Designing a nanobody against the growth inhibitor PemK

The surface this nanobody covers on PemK, a growth inhibitor from Pseudonocardiales, has two main parts. One is a proline-containing loop that leads into a strand. The other is a helix that presents hydrophobic side chains alongside polar and charged ones.

Target sequence: MRRGELWRSPSSIRDRVVLLVTSQTLIDQGVTMLYAVEATADDPGPSLLTIPVLVAGQQHWLNIQRGLTRVYRGNLTESYGMAGPAVLEQLDALLRVALDL

Starting nanobody: QVQLQESGGGLVAAGGSLRLSCAASGNNLRIGPMGWYRQAPGKERELVASISGDGTPNYADSVKGRFTISRDNAKNTVYLAMASLKPEDTAVYYCAAVALIYDDSGRRSRPPKLYWGQGTQVTVSS

All structures and binding outcomes here are calculated, and none is measured. Residues are numbered sequentially along each chain, without an antibody numbering scheme.

In the starting model, binder Y37, L47, S50 and N58 cover the target loop between D43 and L48, while binder S52 and T56 rest on target P52. Binder P33 bridges target L48 and L94. Along the helix, binder R30 and Y102 engage target E89, and binder V98, L100 and P112 supply nonpolar packing. Each step modifies the working design, meaning the best one so far.

1. Y102→R, in CDR3, reduces predicted binding. The tyrosine hydrogen-bonds to target E89, and arginine might seem a natural partner for that glutamate. The variant cannot be placed reliably on the target, though, so nothing supports a new salt bridge.

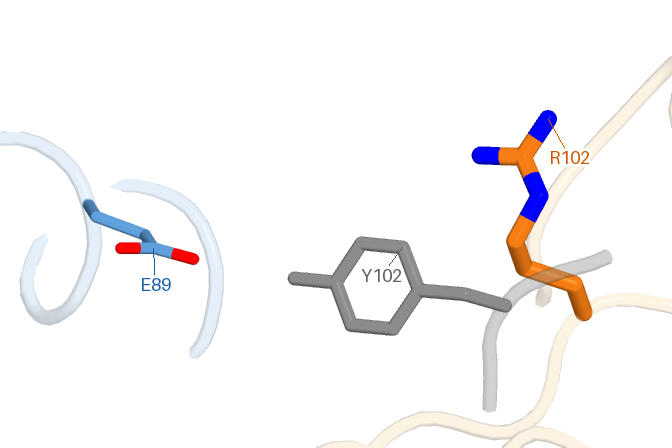
Y102→R laid onto the earlier pose near target E89, with the old side chain gray, the new one orange and the target blue. The close-ups each come from a single predicted structure, whose polar contacts are dashed; the text goes by what most predictions agree on, which may be fewer bonds.

2. The calculation disfavors P33→G in CDR1. Proline lies against target L48 and L94, joining the loop and helix patches, whereas the glycine variant has no dependable pose. Removing the ring probably costs both nonpolar contact and backbone rigidity.

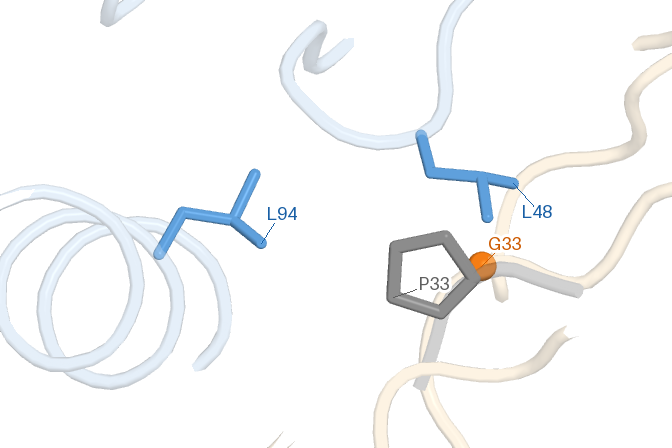
P33→G with target L48 and L94.

3. With V98→L + P112→A in CDR3, predicted binding is reduced. Beforehand, the valine meets target L94 and the proline meets target A93 and R96. Afterwards the docking is uncertain, and the loss cannot be assigned to either substitution alone.

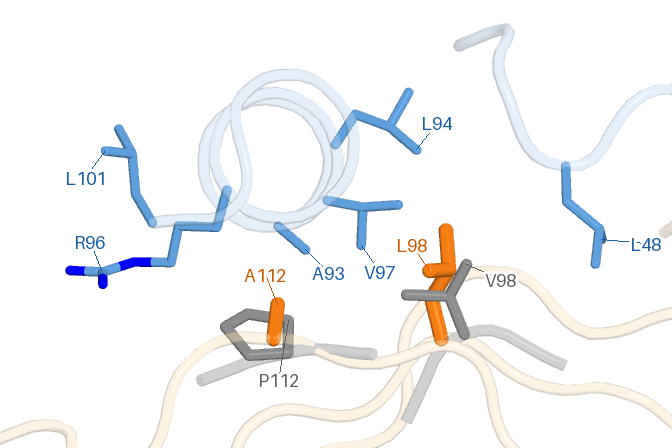
V98→L + P112→A with target L48, A93, L94, R96 and V97.

4. P112→I is disfavored by the calculation. Proline's fit against target A93 and R96 gives way to a complex too uncertain to interpret. Since isoleucine is also nonpolar, the ring's shape or its restraint on CDR3 may matter more than hydrophobicity.

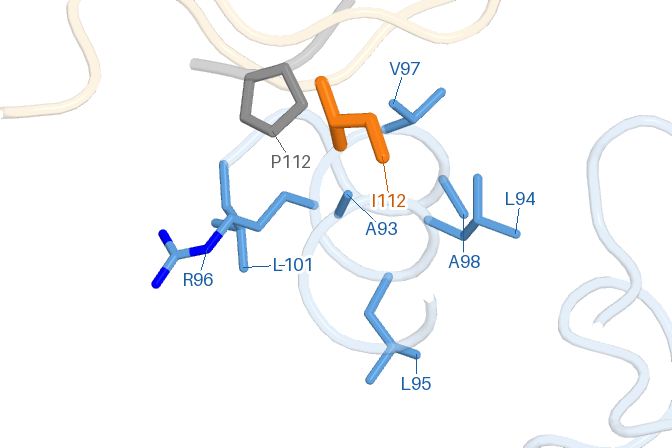
P112→I laid onto the earlier pose, near target residues including A93, R96 and V97.

5. S52→D, in CDR2, reduces predicted binding. Serine sits against target P52, and the aspartate variant yields no trustworthy arrangement. A charge beside that nonpolar ring may be costly, or the site may simply prefer a smaller side chain.

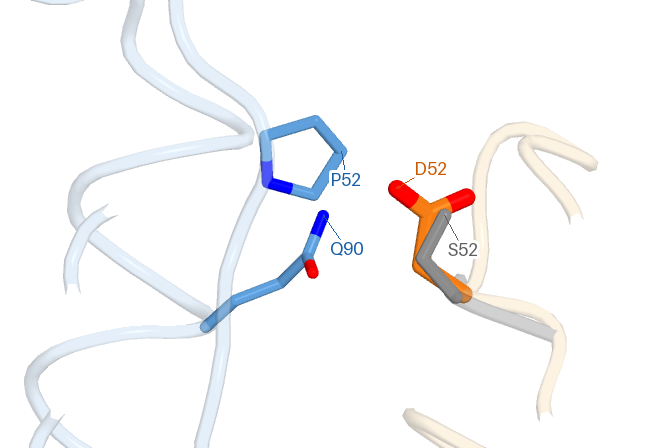
S52→D with target P52 and Q90.

6. P33→M + G35→W, both in CDR1, is strongly disfavored by the calculation. The proline contacts target L48 and L94, while the glycine only grazes L48. Crowding by tryptophan could compound the loss of proline, but no reliable pose is available to check this. The starting nanobody remains the working design.

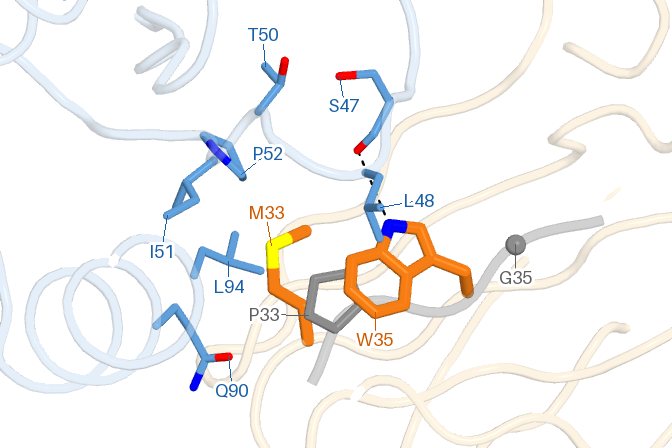
P33→M + G35→W with target residues including S47, L48, P52 and L94.

7. G32→L + V98→I improves predicted binding. In CDR1, leucine reaches target Q90 where glycine has no stable contact. In CDR3, isoleucine keeps valine's contact with target L94 and extends to V97, although binder L100 leaves target A93. Fuller coverage of the helix is a plausible reason, but this step does not separate the contributions. Both substitutions are carried forward.

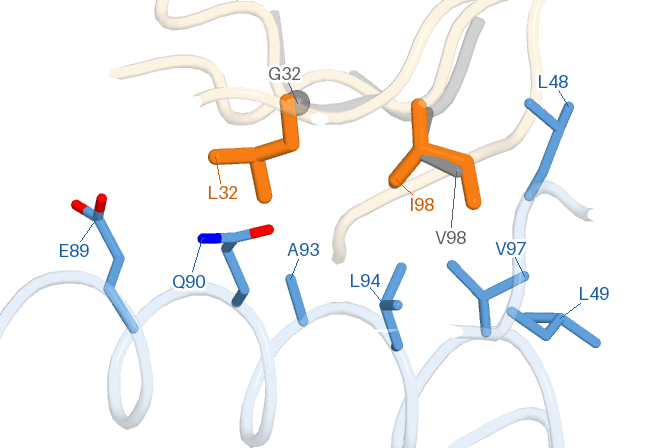
G32→L + V98→I with target residues including Q90, L94 and V97.

8. The calculation favors T56→I in CDR2, and it joins the working design. Both side chains lie on target P52, but isoleucine replaces the hydroxyl with hydrocarbon, which probably suits the proline ring better. Elsewhere, binder D54 gains a hydrogen bond to target Q90, binder S50 settles against target S47, and binder A60 meets target P46 as binder N58 leaves it.

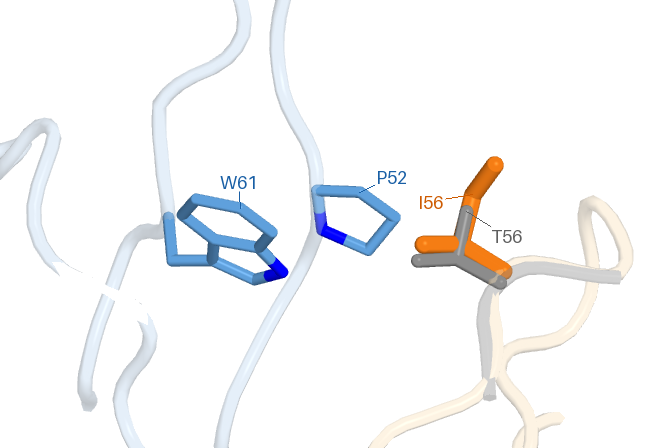
T56→I with target P52 and W61.

9. L32→G restores the original CDR1 residue, and predicted binding is reduced. The contact with target Q90 disappears, along with binder D54's hydrogen bond to Q90 and binder L100's packing against target E89. Because binder I98 stays in place, this indicates that the leucine contributes in its own right. It is retained.

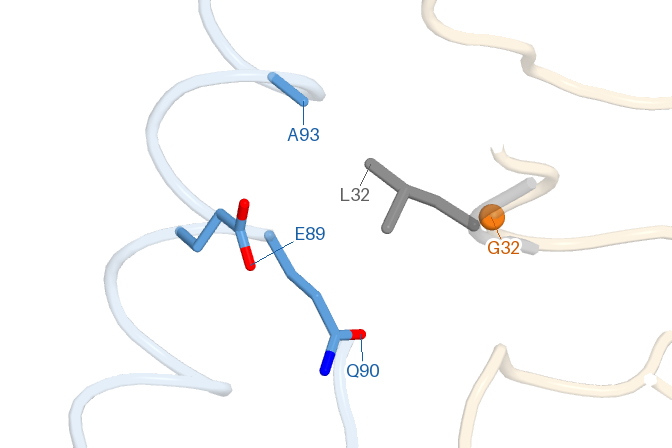
L32→G with target E89, Q90 and A93.

10. With G53→L in CDR2, predicted binding is improved. Glycine hardly reaches target Q90, whereas leucine rests against it, perhaps using the methylene groups of that polar side chain. Binder N58 also picks up target P44. Binder D54 loses its hydrogen bond to Q90, so the added packing appears to outweigh it. The working design now includes L53.

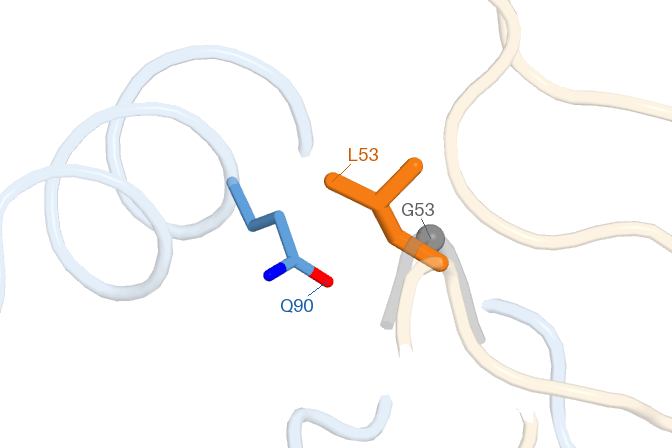
G53→L with target Q90.

11. P112→K, in CDR3, reduces predicted binding. Proline at this stage covers target A93, R96 and V97, while lysine merely brushes V97. Binder L32 also loses target Q90, and binder N58 loses target P44. Repulsion from target R96 is conceivable, but uncharged isoleucine is disfavored too, so loss of proline's fit is the more general explanation.

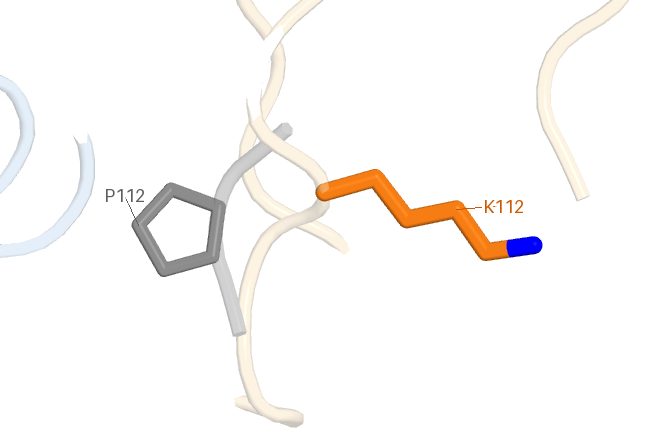
P112→K with the old binder laid onto the new pose and no target residue close enough to draw.

12. For S50→F + S52→D in CDR2, predicted binding is greatly reduced. Phenylalanine adds contact with target L48 but gives up serine's hydrogen bond to the backbone of target S47. Aspartate keeps target P52 and hydrogen-bonds to Q90, and binder L32 and L53 gain contacts too. However, binder P33, N58 and A60 lose target L94, P44 and P46, respectively. The new contacts apparently fail to compensate for a disturbed hold on the loop, though neither substitution can be singled out.

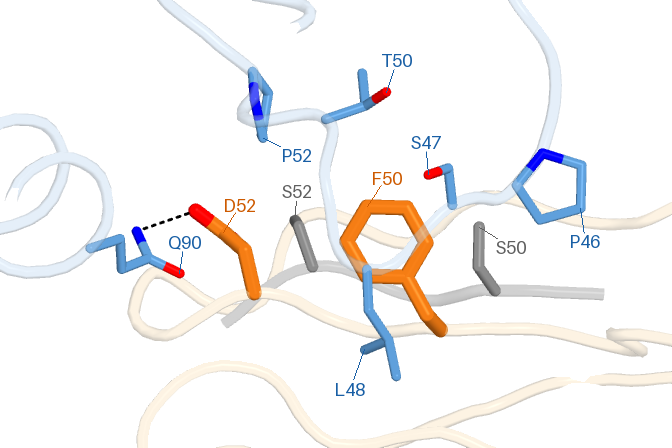
S50→F + S52→D with target P46, S47, L48, P52 and Q90.

13. L100→I + K113→R, in CDR3, leaves predicted binding essentially unchanged. Leucine's packing against target E89 becomes a glancing contact with E89 and A93, and either basic residue only skims target V97. Binder P112 also slips off V97. These small rearrangements seem tolerable, but the pair is not kept.

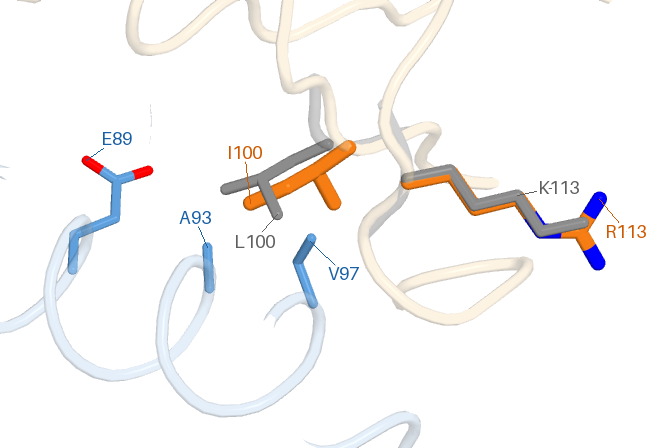
L100→I + K113→R with target E89, A93 and V97.

14. S109→A is neither favored nor disfavored by the calculation. This CDR3 position makes no lasting contact with the target as serine or alanine, which probably explains why the hydroxyl is dispensable. The working design keeps serine.

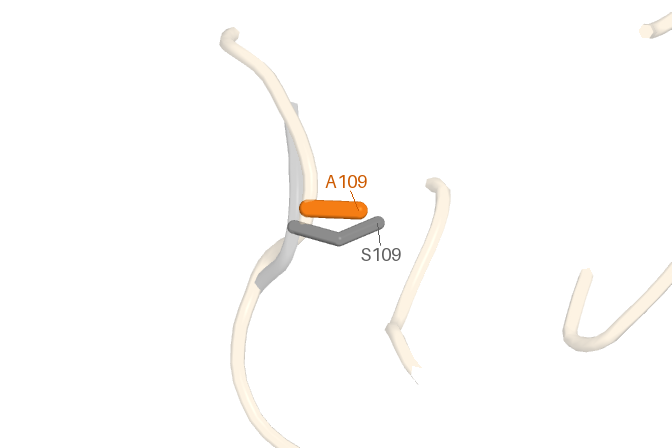
S109→A, with no target residue near enough to draw.

15. With K113→R alone, predicted binding is about the same. Lysine and arginine carry the same charge, and both sit at the fringe of target V97. Read with step 13, this suggests that L100→I is also roughly neutral. Lysine stays.

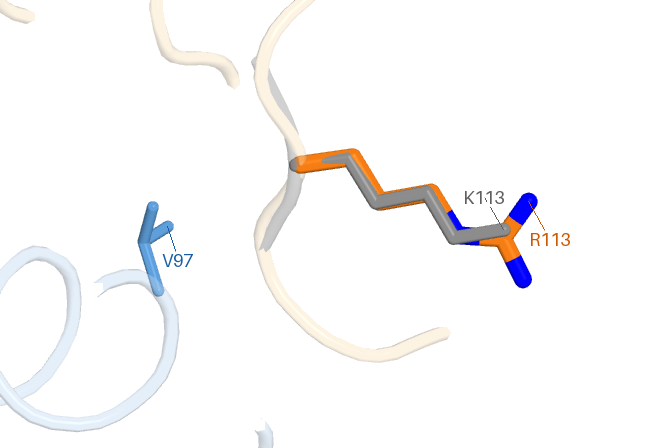
K113→R with target V97.

16. S52→I, in CDR2, is heavily disfavored by the calculation. The nanobody shifts, and isoleucine lands on target Q90 and L94 instead of P52. Binder L32, S50 and L53 find new contacts, but binder R30 loses its salt bridge to target E89, and binder L32 leaves target Q90. Together with the aspartate result, this suggests there is little room for anything larger than serine.

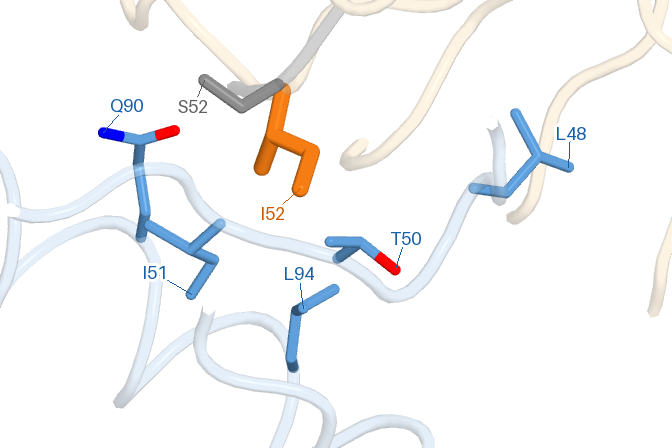
S52→I with the old binder laid onto the new pose, near target L48, Q90 and L94.

The best design overall is the one from step 10, carrying G32→L + G53→L + T56→I + V98→I. Its predicted binding is greatly improved over the start, and its interface is modelled with confidence.

Final nanobody: QVQLQESGGGLVAAGGSLRLSCAASGNNLRILPMGWYRQAPGKERELVASISLDGIPNYADSVKGRFTISRDNAKNTVYLAMASLKPEDTAVYYCAAIALIYDDSGRRSRPPKLYWGQGTQVTVSS

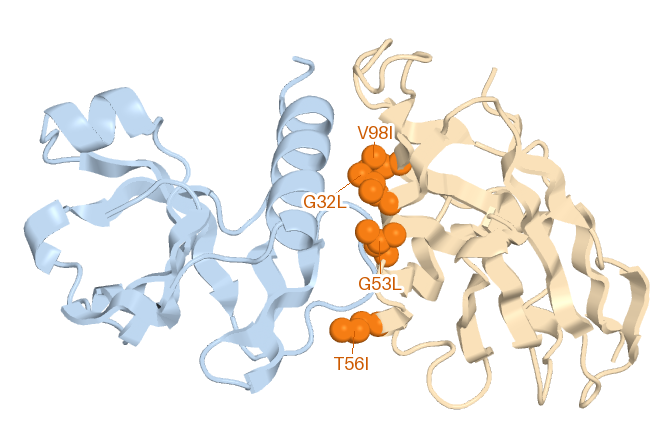
The final complex, with the target pale blue, the binder pale orange and the side chains that differ from the start as orange spheres.

For this target, the predictions favor adding aliphatic side chains around a preserved core. Binder L32 and L53 pack against target Q90, and binder I56 covers target P52. Binder I98 contacts target L48, L94 and V97, although its benefit is never tested alone. The preferred core keeps prolines at binder positions 33 and 112 and a small serine at 52.

The favored model also has polar anchors. Binder S50 hydrogen-bonds to the backbone of target S47 and binder N58 to target D43, while binder R30, K64 and R108 form salt bridges with target E89, D43 and D92, respectively.

The calculations argue against replacing either proline, putting aspartate or isoleucine at binder position 52, or exchanging binder Y102 for arginine. Large aromatics at binder positions 35 and 50 are suspect, though they appear only in paired substitutions. Conservative changes at binder positions 100, 109 and 113 bring no predicted gain. Extra contacts seem most useful when the nanobody keeps its existing seat across both the loop and the helix.